# Designing an antibody Fv against a Bosea N-acetyltransferase domain-containing protein

The target was an N-acetyltransferase domain-containing protein from unclassified Bosea, possibly a single domain of it: MEDIFEAVRVTSQQAQAAYALMAMANPGLSISDWATYLRRYEKETGQERGLIALYDRRRCIHGIFAYEVAQPLSREATLNVSELASVRLPGTVLIDALMRFANTLAGDLNLPAIALELEPSAVWAQDQVAMEQRGFALERVRMRGRTW

The starting Fv, numbered sequentially along each chain: VH: EVQLQQSGPELVQPGASVKISCKTSGYNLRIYELHWVKQSHGKSLEWIGGIYAFQDIISYKQSFKDKATLTVDKSSSTAYMELNSLTSEDSAVYYCATESFDYWGQGTLVTVSA VL: DILLTQSPAILSVSPGERVSFSCRASQSIVFFLHWFQQRINGSPRLLIEYAFLLASGIPSRFSGSGSGTDFTLTINSVESEDIADYYCQQTADLPLTFGSGTKLEIK

All structures and binding outcomes here were predicted by a model, and none was measured experimentally.

## CDR-H1, CDR-H2 and CDR-L2

The first variant, VH Tyr32Asp/Tyr52Gly, came out level with the starting design in the prediction. It removed aromatic rings from CDR-H1 and CDR-H2, but the Fv could not be placed reliably on the target before or after, so contacts offered no explanation. The starting design remained the incumbent, the best design so far.

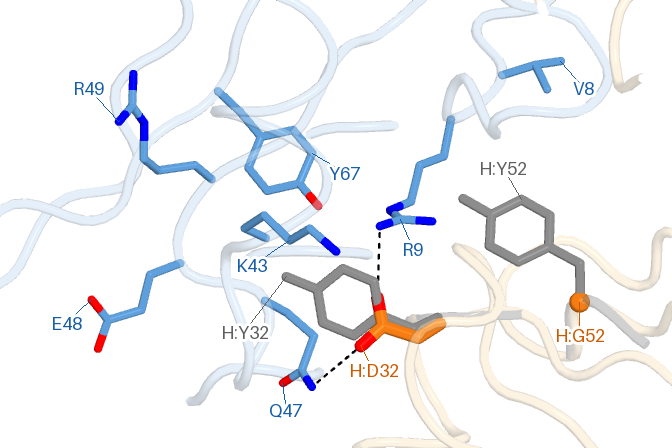
VH Tyr32Asp/Tyr52Gly near target Arg9, Lys43, Glu48 and Arg49, with old side chains in gray, new ones in orange and target residues in blue. The close-ups each come from a single predicted structure, whose polar contacts are dashed; the description keeps to bonds found in a majority of the models.

VL Ala55Glu came out ahead in the prediction and became the incumbent. The Fv now took up a defined position, with the new CDR-L2 glutamate forming salt bridges to target Arg39 and Lys43. A carboxylate can pair with these basic side chains as alanine's methyl group cannot, which probably helped settle the pose.

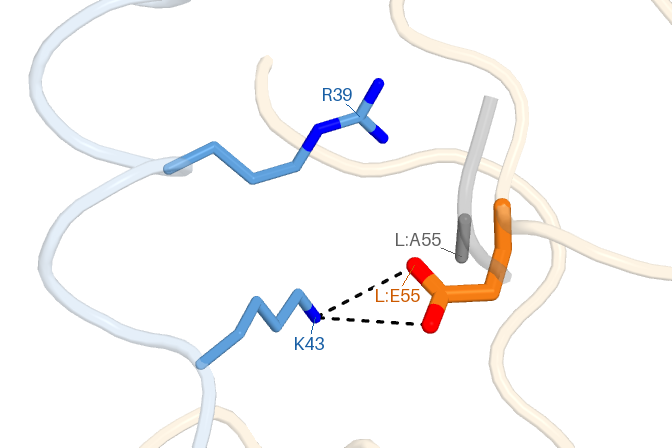
VL Ala55Glu with target Arg39 and Lys43.

With VH Arg30Lys, the prediction was essentially unchanged, and arginine stayed. In CDR-H1 it had formed a salt bridge to target Asp108, which the shorter lysine only grazed. That bridge apparently contributed little.

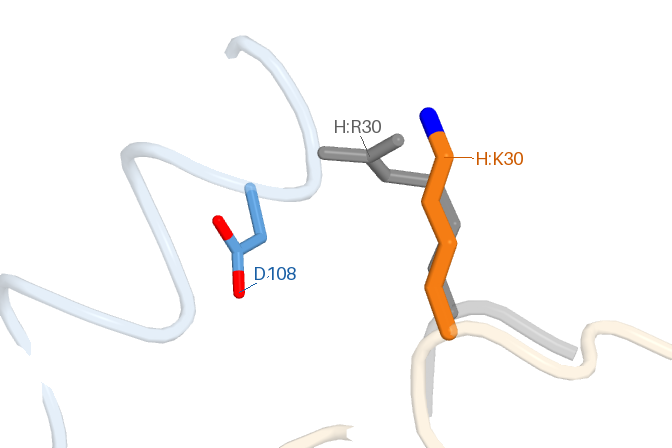
VH Arg30Lys with target Asp108.

VH Phe54Met also finished level in the prediction and was not adopted. The CDR-H2 phenylalanine had rested against target Phe101, Thr104, Leu105 and Asp108, and methionine kept all but Asp108. Elsewhere, VH Asn28 lost its hydrogen bond to target Glu48. A flexible hydrophobic side chain seemed an adequate substitute for the ring on this largely nonpolar patch.

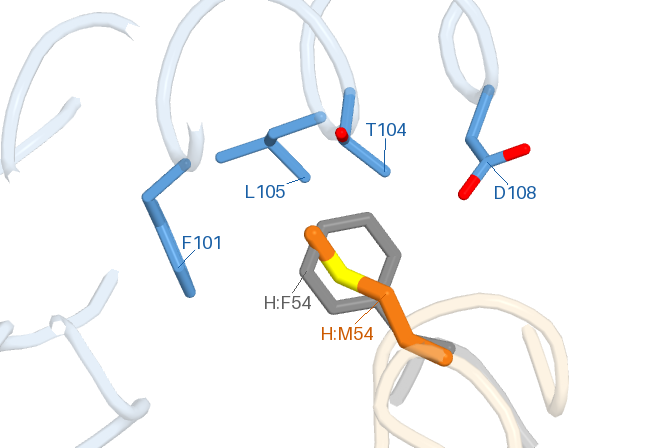
VH Phe54Met with target Phe101, Thr104, Leu105 and Asp108.

## The VL loops and CDR-H3

VL Val30Ile came out neither ahead nor behind in the prediction, so valine was retained. The larger CDR-L1 side chain still lay against target Ile31 and also reached target Gln16. VH Ser100 gained a hydrogen bond to target Lys43, while VL Glu55 lost its salt bridge to target Arg39. These gains and losses may have cancelled.

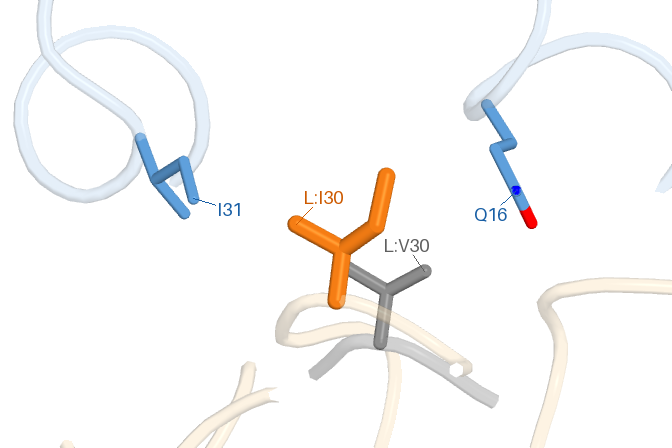
VL Val30Ile with target Gln16 and Ile31.

VL Tyr50Glu/Glu55Leu fell far behind the incumbent in the prediction, and the Fv no longer had a dependable pose. In CDR-L2, Tyr50 had lain against target Ala35, Leu38, Arg39 and Glu42, hydrogen-bonding to the last. Glutamate there removed the ring and risked repelling target Glu42, while leucine at 55 could not maintain the salt bridges to target Arg39 and Lys43. Either change could have been responsible.

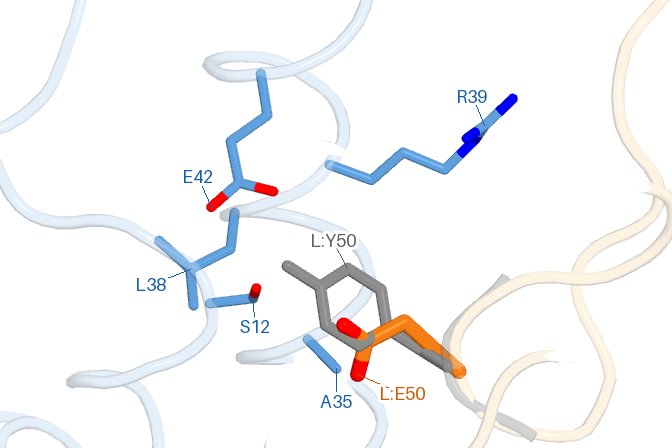
VL Tyr50Glu with target Ser12, Ala35, Leu38, Arg39 and Glu42.

The prediction put VL Ile29Val/Tyr50Ser far behind as well, again without a reliable pose. Ile29 in CDR-L1 had only brushed target Gln16, whereas Tyr50 had covered a stretch of target helix. Serine kept a hydroxyl but lacked the ring's reach and surface. Losing tyrosine was the likelier cause, although it was not tested alone.

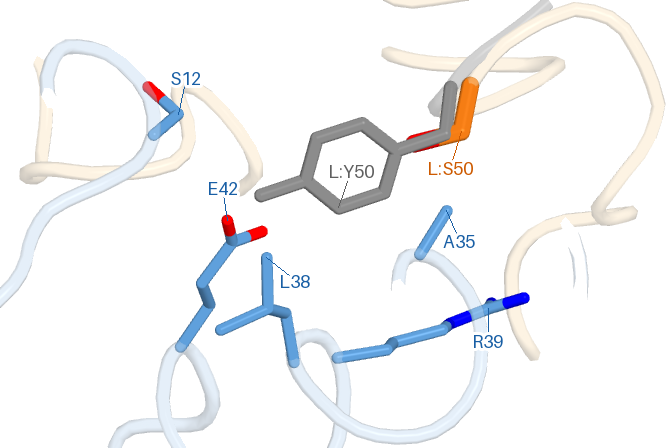
VL Tyr50Ser with target Ser12, Ala35, Leu38, Arg39 and Glu42.

VH Ser100Thr/VL Phe31Val moved ahead in the prediction and became the incumbent. In CDR-H3, serine had barely reached target Glu42 and Lys43; threonine settled against Glu42 and hydrogen-bonded to Lys43. In CDR-L1, the smaller valine kept contact with target Ile31 but gave up target Ala35. VH Glu99 gained contact with target Thr11, while VH Asn28, Ile31 and Tyr32 lost interactions with target Glu48 or Arg49. The Fv seemed to have shifted, and neither change could be credited separately.

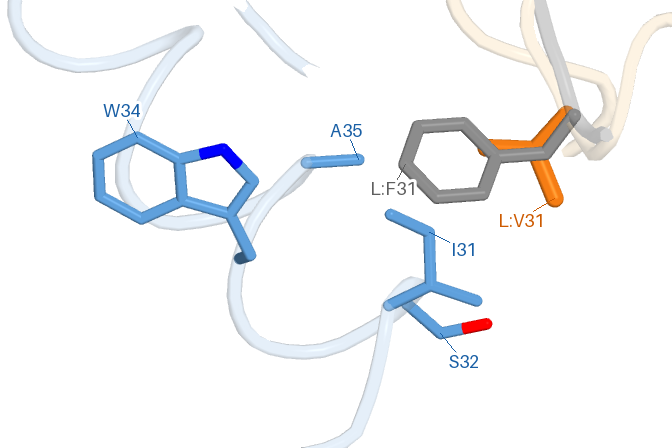
VL Phe31Val with target Ile31, Ser32, Trp34 and Ala35.

VL Leu53Tyr/Leu54Val came out far behind in the prediction. Like the leucine before it, Tyr53 in CDR-L2 touched target Arg39, and it added target Ala35 and a hydrogen bond to target Thr36. Elsewhere, VH Tyr52 met target Arg9 and VL Thr91 met target Ser12. Position 54, however, lost its backbone hydrogen bond to target Arg39. The branched valine or bulky tyrosine may have displaced the loop, but the contacts did not readily explain so large a setback.

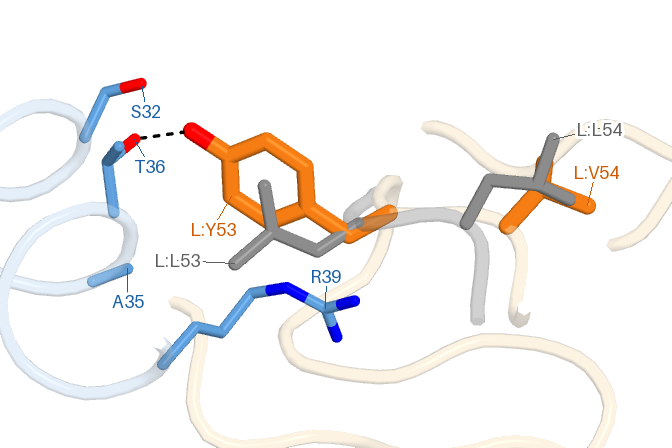
VL Leu53Tyr/Leu54Val with target Ser32, Ala35, Thr36 and Arg39.

## CDR-H2, CDR-L1 and CDR-H3

VH Ile57Lys came out ahead in the prediction and was carried forward. Isoleucine at this CDR-H2 position had made no lasting contact, whereas lysine formed a salt bridge with Glu6 on the target's N-terminal strand. VH Tyr52 and Gln55 gained hydrogen bonds to target Arg9, the latter to its backbone, though VL Thr91 lost one to target Ser12. The long, positive side chain plausibly drew the loop onto the strand.

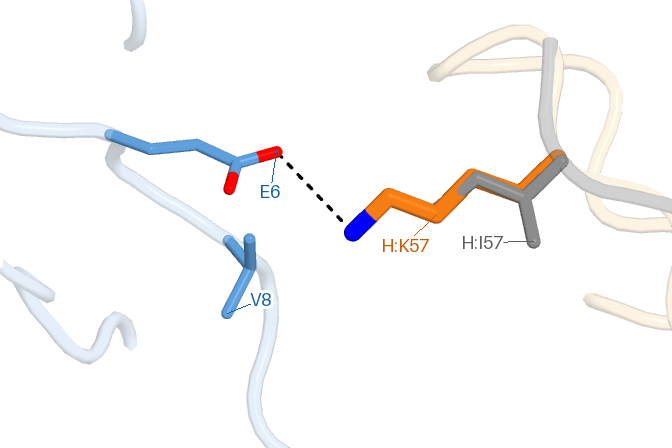
VH Ile57Lys with target Glu6 and Val8.

VL Phe32Tyr dropped behind in the prediction. The CDR-L1 phenylalanine had nestled against target Ala15, Gln16 and Ile31. Tyrosine hydrogen-bonded to the backbone of Ala15 and Gln16 but left Ile31, and VH Gln55 lost its bond to the target Arg9 backbone. Accommodating the extra hydroxyl may have nudged the Fv enough to outweigh the new bonds.

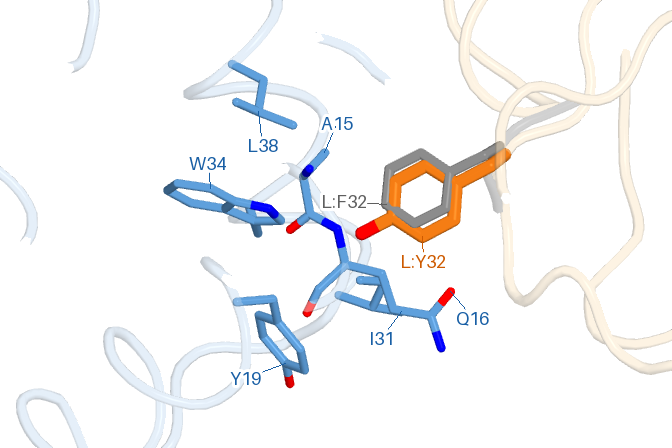
VL Phe32Tyr with target Ala15, Gln16, Tyr19 and Ile31.

VH Thr100Asn/VL Phe32Asn finished ahead in the prediction and replaced the incumbent. VH Asn100 leaned on target Glu42, as threonine had. VL Asn32 exchanged the ring's contacts for a hydrogen bond to the backbone of target Ser12. VH Asn28 gained a bond to the target Asp108 backbone, and VH Ile31 reached target Arg9 and Asp108. Meanwhile, VH Tyr52 lost its bond to target Arg9, and VH Phe54 left target Phe101 and Thr104. A smaller polar residue at VL 32 may have allowed a better fit than either ring, though its effect was not separated from that of VH Asn100.

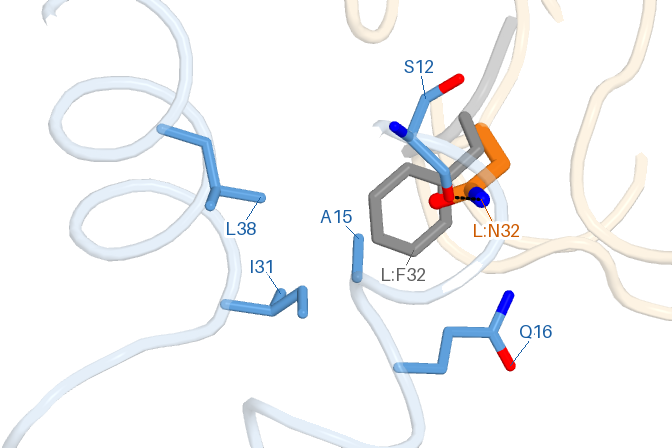
VL Phe32Asn with target Ser12, Ala15, Gln16, Ile31 and Leu38.

## CDR-H1 and CDR-L2

VH Gly26Lys/VL Tyr50Pro landed far behind in the prediction. In CDR-H1, glycine had skimmed target Lys43, and lysine made no sustained contact. VL Tyr50 had by then been hydrogen-bonding to the target Ser12 backbone and lying against Ser12, Ala35 and Leu38; proline merely grazed Ala35. VH Asn28 and Ile31 lost their recently gained contacts, while VH Phe54 returned to target Phe101, Thr104 and Asp108. The missing tyrosine was again the likely cause, although a lysine near target Lys43 could have contributed.

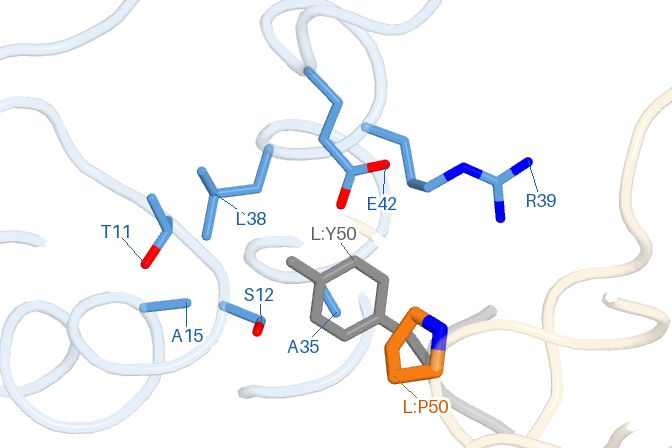
VL Tyr50Pro with target Ser12, Ala35, Leu38 and Arg39.

VH His35Thr came out behind in the prediction, leaving the incumbent in place. The CDR-H1 histidine had touched target Gln13 only lightly, and threonine had no consistent partner. VH Asn28 and Ile31 again lost their hold on target Asp108, and Ile31 also left target Arg9. In exchange, VH Tyr52 met target Arg9 and VH Phe54 met target Phe101 and Thr104. Histidine may have mattered more for supporting the loops than for its own contact.

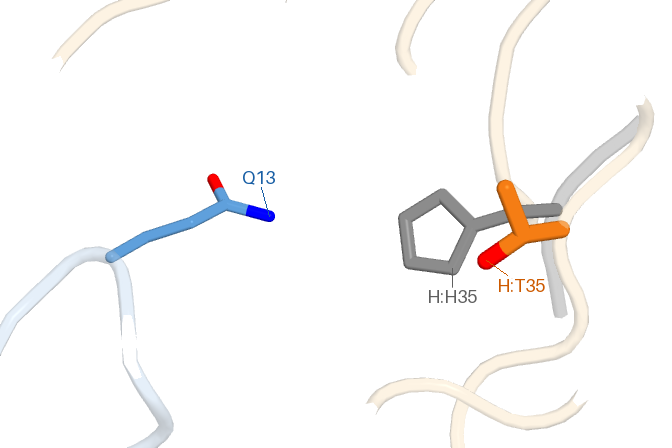
VH His35Thr with target Gln13.

## The interface as a whole

The best design carried VH Ile57Lys/Ser100Asn and VL Phe31Val/Phe32Asn/Ala55Glu. It came out far ahead of the start in the prediction, with a confidently modelled interface.

Its sequence: VH: EVQLQQSGPELVQPGASVKISCKTSGYNLRIYELHWVKQSHGKSLEWIGGIYAFQDKISYKQSFKDKATLTVDKSSSTAYMELNSLTSEDSAVYYCATENFDYWGQGTLVTVSA VL: DILLTQSPAILSVSPGERVSFSCRASQSIVVNLHWFQQRINGSPRLLIEYAFLLESGIPSRFSGSGSGTDFTLTINSVESEDIADYYCQQTADLPLTFGSGTKLEIK

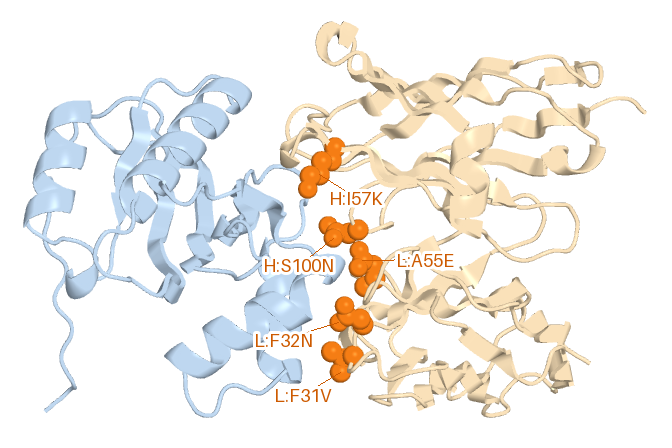
The whole final complex, with the target in pale blue, the Fv in pale orange and side chains that differ from the start as orange spheres.

On the VL side, the predictions favored Tyr50 against target Ser12, Ala35 and Leu38, with Leu53 and Leu54 offering backbone hydrogen bonds to target Arg39. They favored an acid at VL 55, with a caveat: in the final model, Glu55 had lost its salt bridges and sat near the like-charged target Glu42, while VL Glu49 paired with Arg39. Small hydrophobic residues at VL 30 and 31 suited target Ile31. Asparagines at VL 32 and VH 100, facing target Ser12 and Glu42 respectively, were favored as a pair.

On the VH side, the predictions favored a positive side chain at 57 to meet target Glu6, and histidine at 35. Glu99 paired with target Arg9, Glu33 and Tyr52 hydrogen-bonded to target Gln13, and Ile31 covered target Leu105 and Leu109, though none of these was tested alone. When tried, lysine at VH 30, methionine at VH 54 and isoleucine at VL 30 made little difference.

The predictions argued against tyrosine at VL 32, threonine at VH 35 and the VL Leu53Tyr/Leu54Val pair. Most consistently, they argued against replacing VL Tyr50: every variant lacking it fell far behind, although each also carried another change.